# Mutating a nanobody against RlmH

The target is the 23S rRNA (pseudouridine(1915)-N(3))-methyltransferase RlmH from Bacillota.

Target sequence: MNITIIAVGTVKESFYAQAVEEYVKRLKPYAQVKIQEIAEEPRPDKAGEKLVERALEKEAERIRKVLPKGSCVVSLCVEAKQEDSLKFSRHLAEWAEEGGAQITFIIGGSDGLAPEIKALGKKVSFSPMTFPHTLMRVILLEQIYRGFRILHHEPYHK

Starting nanobody, numbered sequentially along the chain: EVQLVESGGGLVQPGGSLRLSCTTSTSLSRILSMGWYRQAPGKQRELVASIASKSMTYYADSMKGRFTISRDNARNTVFLEMNNLTTEDTAVYYCNAFVDEGRDTLRDYWGQGTQVTVSS

Backbone model:
Amino acid sequence: MNITIIAVGTVKESFYAQAVEEYVKRLKPYAQVKIQEIAEEPRPDKAGEKLVERALEKEAERIRKVLPKGSCVVSLCVEAKQEDSLKFSRHLAEWAEEGGAQITFIIGGSDGLAPEIKALGKKVSFSPMTFPHTLMRVILLEQIYRGFRILHHEPYHK
Amino acid sequence: EVQLVESGGGLVQPGGSLRLSCTTSTSLSRILSMGWYRQAPGKQRELVASIASKSMTYYADSMKGRFTISRDNARNTVFLEMNNLTTEDTAVYYCNAFVDEGRDTLRDYWGQGTQVTVSS
Repeated sequence: MNITIIAVGTVKESFYAQAVEEYVKRLKPYAQVKIQEIAEEPRPDKAGEKLVERALEKEAERIRKVLPKGSCVVSLCVEAKQEDSLKFSRHLAEWAEEGGAQITFIIGGSDGLAPEIKALGKKVSFSPMTFPHTLMRVILLEQIYRGFRILHHEPYHK
Repeated sequence: EVQLVESGGGLVQPGGSLRLSCTTSTSLSRILSMGWYRQAPGKQRELVASIASKSMTYYADSMKGRFTISRDNARNTVFLEMNNLTTEDTAVYYCNAFVDEGRDTLRDYWGQGTQVTVSS
């Protein structure tokens, strides 16, 4: 089972990097997890709508270059339908079946994702709240781990 | 209600092999996962292997490399291939279906079990 996480931006804080490493270690019995960082396109603070759109288009090009062929693509989008942990676990199994044991999650940068990236596949939301994208990586990894524990009837989720 | 029918158990010599089958009354796509558990006399039931999809399998550490779980969606059937059996593998083997029935209700369904006996 292969899980790719494409994430726009760099994790600079050591405690976030350590959390990511811990979850990847916990996931080893279930899946090979690869995290592919994509450079965020620079833009001024308070950039106008057109500058943001152009930056997102450049980020989309970078995402496409590393996108695994044949995987089930899932974008994390605040505006998408929210899922609880049980529904997410069920989707993990379905997405693995659809993608031939390959799932690709995409996490956008500070301004989210270009519409063409969101249109590539499935869209999910964990919360209507706004989180830093670095923390969202840890949240995603926790929910993936929890999903495997649920699916294999292991004590973790209550 | 999900009904489970196991088959394939029996008597085998040490080093031998068996294949267990479990057929469900409903499509595997409606089930979160299927599993094989075993219970030896005087011991607690333990997980042997679990499968949520063709690519989502899990094995108890002591079973790795000897046992293989698989499924055939068209036949609503889950298999357990058991190789290099020892007397310690003697137990009743139970098929399990783990189902989300809605409203956060998770439910186990169990087969009646099939006896596996490893004896010289």

All structures and binding effects described here come from computation rather than experiment.

## 1. Ser50 to Asp and Ser55 to Gly

With Ser50 to Asp and Ser55 to Gly, both in CDR2, predicted affinity falls sharply. In the starting nanobody, our template, Ser50 hydrogen bonds to target His152, and Ser55 rests against target Ala101. The variant cannot be placed reliably on the target. Burying a carboxylate may be costly, or glycine may loosen the loop, but the two effects cannot be separated.

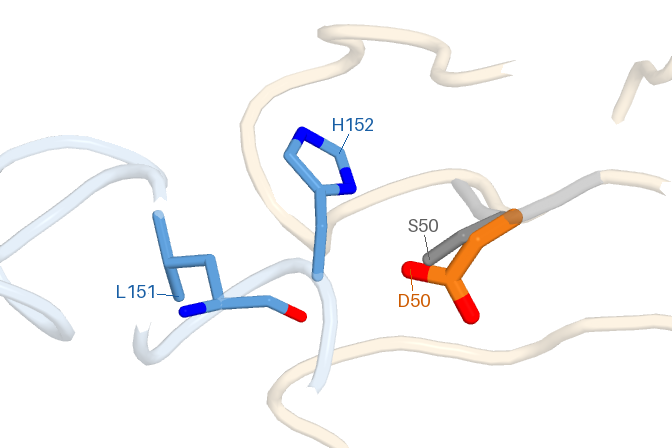
Ser50 to Asp, overlaid on the template's pose near target Leu151 and His152, with the old side chain gray, the new one orange and target residues blue. Only one of the repeated predictions is pictured each time, with dashes for its possible hydrogen bonds; a bond that most other predictions lack is treated as absent in the text.

## 2. Phe98 to Arg and Asp100 to Ser

The CDR3 mutations Phe98 to Arg and Asp100 to Ser leave computed binding about the same. Arg98 keeps the phenylalanine's contact with target His153 and adds a hydrogen bond to the backbone of target Ile150. Residue 100 only grazes the target in either form. Meanwhile, His153 trades a hydrogen bond with nanobody Asp108 for bonds with Ser33 and Tyr37. Gains and losses may cancel, and the template stays.

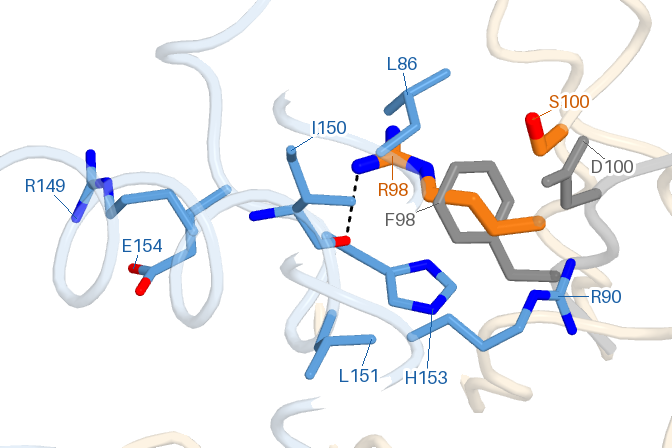
Phe98 to Arg and Asp100 to Ser, with target residues including Leu86, Arg90, Ile150 and His153.

## 3. Ala52 to Ile and Phe98 to Arg

Combining Ala52 to Ile in CDR2 with Phe98 to Arg sends computed binding far down. The template's Ala52 sits against target Leu151, and the variant gives no trustworthy complex to compare. Because Arg98 is tolerated in variant 2, suspicion falls on the isoleucine, which may be too large for a space that suits a methyl group.

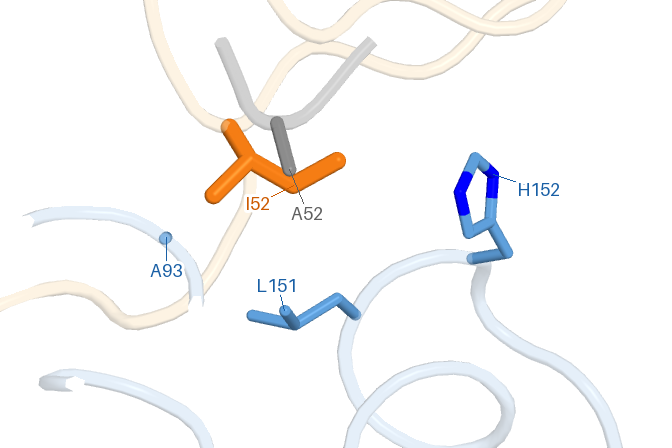
Ala52 to Ile beside target Ala93, Leu151 and His152.

## 4. Leu106 to Ile

Predicted affinity rises with Leu106 to Ile in CDR3. The leucine contacts target Leu86, whereas the isoleucine also reaches Ile150 and His157, so branching nearer the backbone seems to fit this largely nonpolar patch better. Elsewhere, nanobody Ser33 gains hydrogen bonds to target His153, while Ser50 loses its bond to target His152. This variant becomes the template.

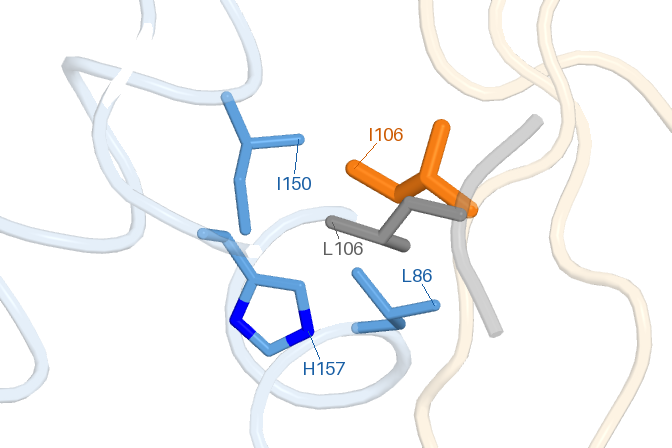
Leu106 to Ile among target Leu86, Ile150 and His157, with the old nanobody overlaid on the new pose.

## 5. Gly35 to Ala

Gly35 to Ala, in CDR1, increases predicted affinity. Glycine hardly reaches target His153, but the added methyl group sits against it, probably filling a small gap. Nanobody Ser53 also picks up a hydrogen bond to the backbone of target Ala93, although framework Leu47 loses contact with His153. Ala35 joins Ile106 in the template.

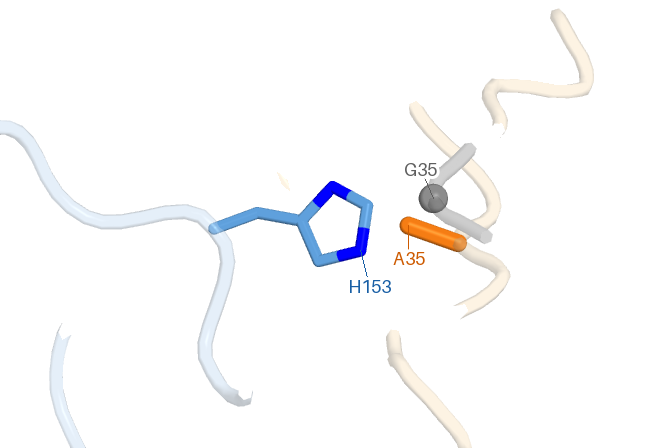
Gly35 to Ala next to target His153.

## 6. Tyr58 to Gly and Phe98 to Tyr

When Tyr58 to Gly in CDR2 accompanies Phe98 to Tyr in CDR3, computed binding goes up. Removing the ring at 58 gives up most of a contact with target His152, while the ring at 98 stays against target His153. Nanobody Leu32 shifts from target Leu86 to Ile150 and Leu151, and framework Leu47 regains His153. The benefit may come from this resettling, though this comparison alone cannot assign it to either mutation. Both are carried forward.

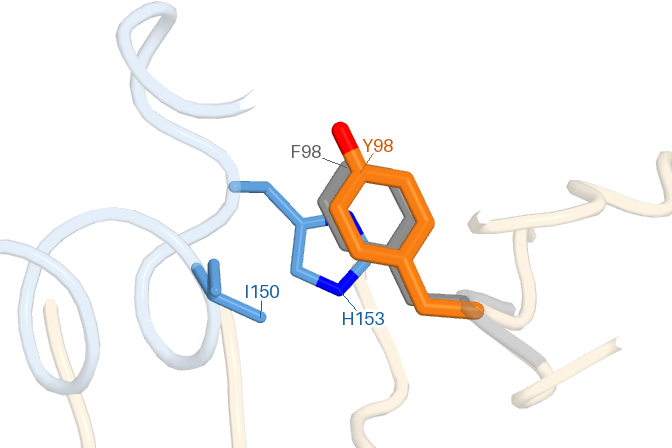
Phe98 to Tyr with target Ile150 and His153.

## 7. Asp100 to Thr and Ile106 to Pro

Predicted affinity decreases steeply with Asp100 to Thr and Ile106 to Pro. In the current template, Asp100 forms a salt bridge with target Lys87, and Ile106 lies among target Leu86, Ile150 and His157. No dependable pose emerges for the variant. Threonine cannot supply the charge, and proline constrains the backbone and removes its amide hydrogen, so either could upset CDR3.

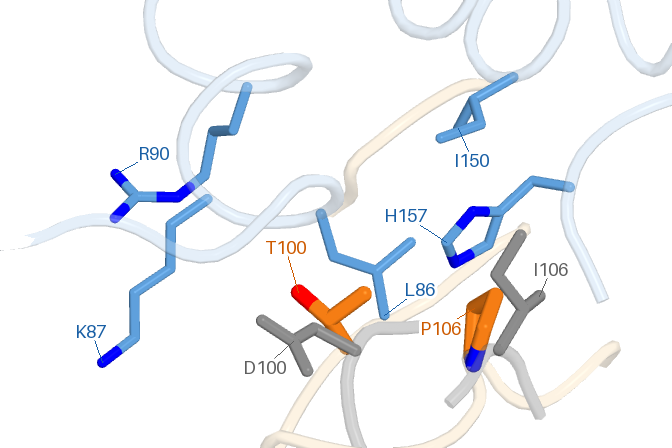
Asp100 to Thr and Ile106 to Pro with target Leu86, Lys87, Arg90, Ile150 and His157.

## 8. Thr105 to Ile

Thr105 to Ile makes no appreciable difference to computed binding. Both side chains merely brush target Leu86, so the extra hydrophobic surface at this CDR3 position apparently finds little to bury itself against. The template keeps threonine.

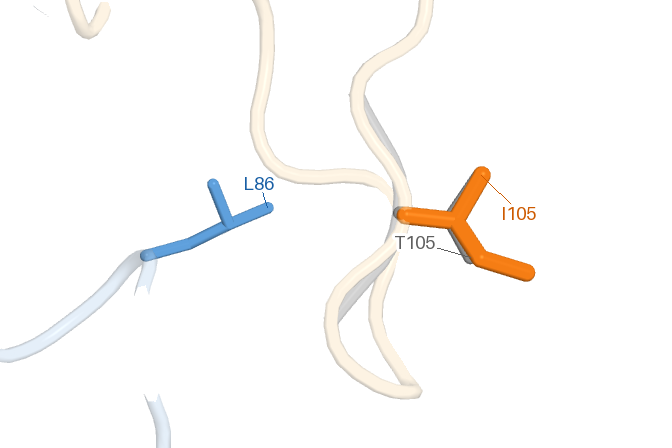
Thr105 to Ile near target Leu86.

## 9. Tyr98 to Phe

Reverting Tyr98 to Phe leaves predicted affinity essentially unchanged. Either ring lies against target His153, so the hydroxyl appears dispensable. Since this variant still carries Gly58, it also points to Tyr58 to Gly as the main source of the gain in variant 6. Tyr98 remains in the template.

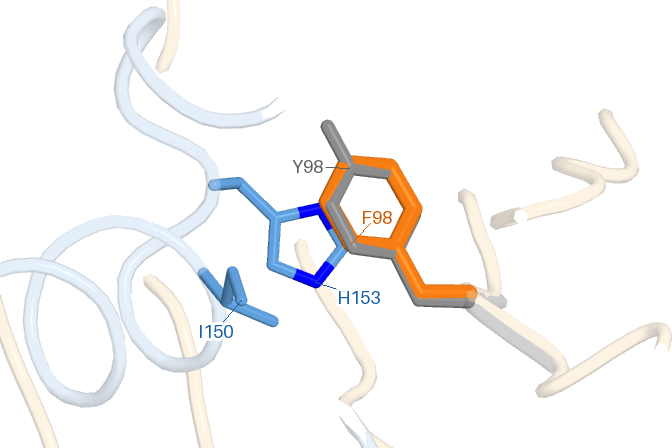
Tyr98 to Phe beside target Ile150 and His153.

## 10. Asp100 to Gln

Computed binding goes down with Asp100 to Gln. The aspartate lies close to the like charge of target Asp84, but pairs with target Lys87. Glutamine replaces the repulsion with a hydrogen bond and still contacts target Leu86, yet forfeits the salt bridge. Nanobody Asp104 also loses contacts along target residues 84 to 86. The ion pair, and the loop arrangement that accompanies it, seem to be worth more than the relief from repulsion.

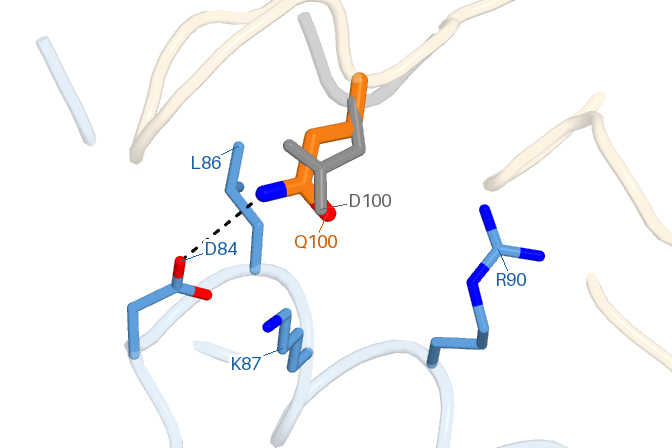
Asp100 to Gln with target Asp84, Leu86, Lys87 and Arg90.

## 11. Arg30 to Asp and Thr105 to Ile

With Arg30 to Asp in CDR1 and Thr105 to Ile in CDR3, predicted affinity holds roughly steady. Reversing a charge near target Arg90 might look attractive, but residue 30 scarcely meets it as either arginine or aspartate. Residue 105 again only skims target Leu86. Both positions appear peripheral, and neither mutation is kept.

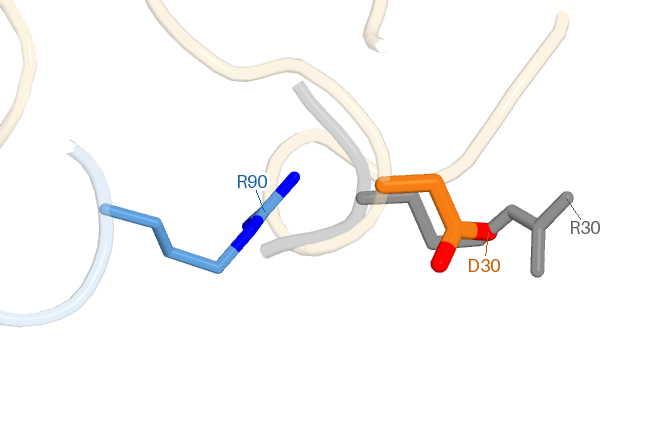
Arg30 to Asp near target Arg90.

## 12. Tyr98 to Asn and Asp100 to Gly

Tyr98 to Asn together with Asp100 to Gly produces a large fall in predicted affinity. Asn98 still contacts target His153, though with no aromatic face to offer. Gly100 loses the salt bridge to target Lys87 and most of the contact with Leu86, and nanobody Leu32 comes away from target Ile150 and Leu151. Lost charge, thinner packing and a more flexible loop could all contribute.

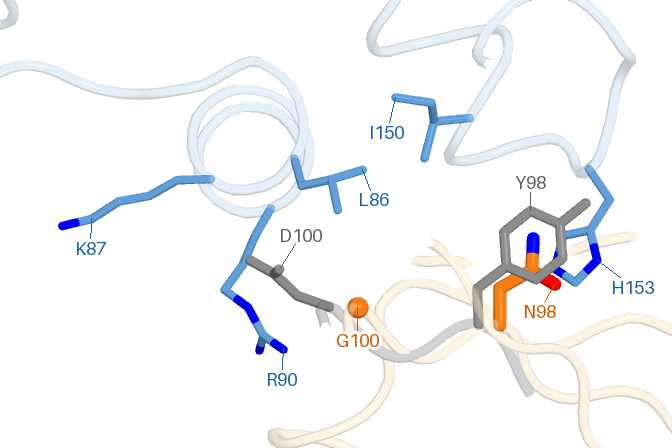
Tyr98 to Asn and Asp100 to Gly with target Leu86, Lys87, Arg90, Ile150 and His153.

## 13. Asp100 to Ala

On its own, Asp100 to Ala decreases predicted affinity. Alanine preserves the contact with target Leu86 but cannot pair with Lys87. Nanobody Asp104 gains a hydrogen bond to target His157 while losing its hold on Asp84 and Ser85. As with glutamine, the missing charge is the likely cause. Serine may be tolerated in variant 2 because that earlier template has no such salt bridge to lose.

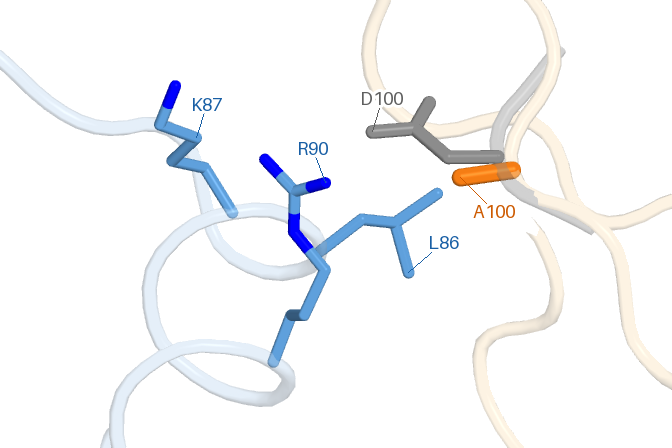
Asp100 to Ala beside target Leu86, Lys87 and Arg90.

## 14. Ser33 to Lys

Computed binding goes down a long way with Ser33 to Lys in CDR1. The serine nestles against target Leu151 and His153, hydrogen bonding to the leucine's backbone and to the histidine. The variant has no reliable binding geometry, but a long, charged side chain would plausibly crowd this site and disrupt those short-range bonds.

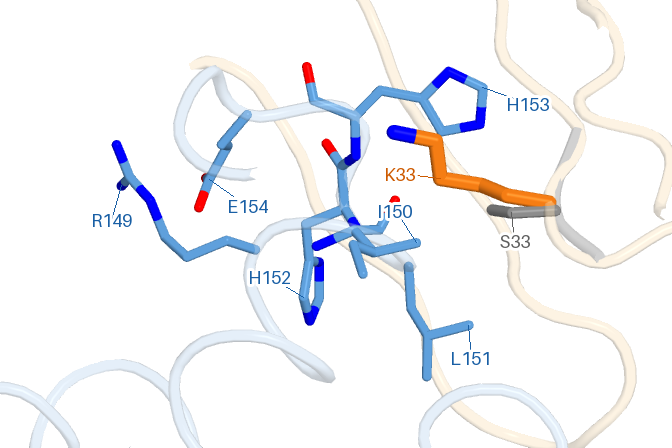
Ser33 to Lys, overlaid on the template's pose, with target residues Arg149 through Glu154.

## 15. Ser33 to Asn

For Ser33 to Asn, predicted affinity again falls heavily. The complex is too uncertain to show what becomes of the serine's bonds to target Leu151 and His153. Asparagine is neutral and can hydrogen bond, so charge alone cannot explain both results at this position. The site probably needs the small size and particular reach of serine.

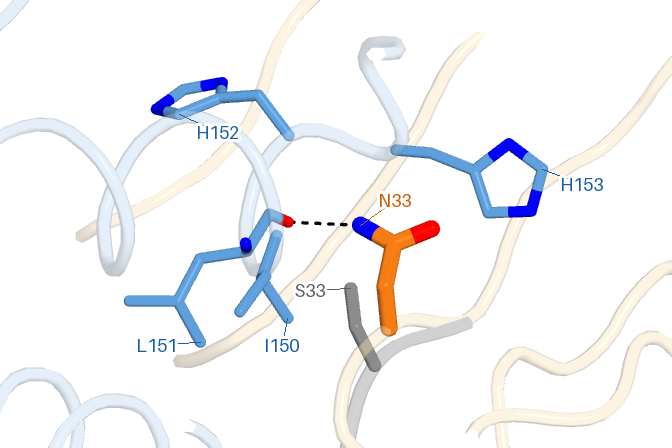
Ser33 to Asn with target Ile150, Leu151, His152 and His153.

## 16. Asp104 to Gln and Thr105 to Tyr

Mutating Asp104 to Gln and Thr105 to Tyr in CDR3 decreases predicted affinity. Despite lying near target Asp84, Asp104 hydrogen bonds to the backbone of target Ser85 and Leu86 at the start of a helix, a favorable place for a carboxylate. Gln104 keeps the main-chain bond to target His157 but loses those to the helix, and nanobody Asp100 loses its salt bridge to target Lys87. Tyr105 makes only glancing contact with Leu86, so the glutamine is the likelier cause, although it is not tested alone.

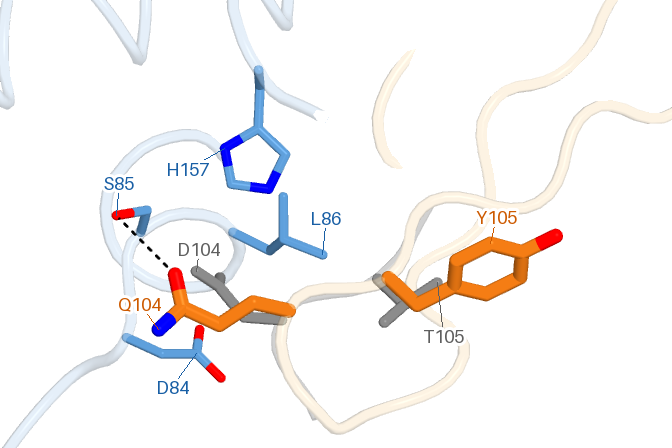
Asp104 to Gln and Thr105 to Tyr with target Asp84, Ser85, Leu86 and His157.

## What the predictions favor

The best design is variant 6, which carries Gly35 to Ala, Tyr58 to Gly, Phe98 to Tyr and Leu106 to Ile. Its predicted affinity is far above that of the starting nanobody, and its interface is modelled with confidence.

Final sequence: EVQLVESGGGLVQPGGSLRLSCTTSTSLSRILSMAWYRQAPGKQRELVASIASKSMTGYADSMKGRFTISRDNARNTVFLEMNNLTTEDTAVYYCNAYVDEGRDTIRDYWGQGTQVTVSS

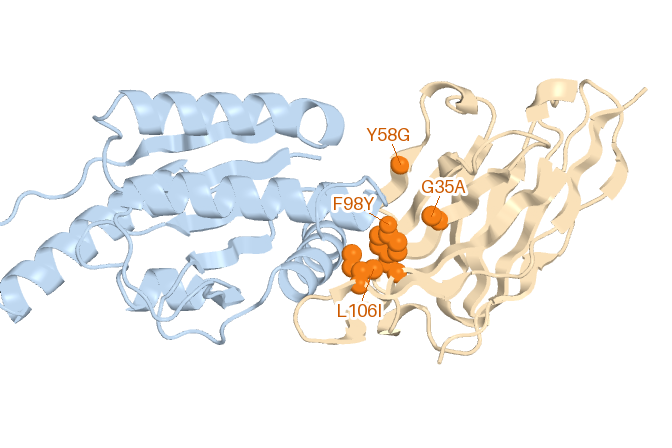
The whole final complex, with the target pale blue, the nanobody pale orange and side chains that differ from the start as orange spheres.

Around target Leu151, His152 and His153, the predictions favor small, closely fitted nanobody side chains: serine at 33 for hydrogen bonding, alanine at 35 for packing, and probably the original Ser50 and Ala52. Glycine appears preferable to tyrosine at 58. At 98, phenylalanine and tyrosine serve about equally against His153, and arginine is tolerated in one early pairing.

Around target Leu86, they favor isoleucine at nanobody position 106, aspartate at 100 to pair with target Lys87, and probably aspartate at 104 to bond to the helix backbone. Nanobody positions 30 and 105 appear to matter little.

The changes to avoid are larger side chains at 33 and removal of the CDR3 charges at 100 or 104 merely because target Asp84 is nearby. Aspartate at 50, glycine at 55, isoleucine at 52, asparagine at 98 and proline at 106 are also suspect, though each is seen only alongside another mutation.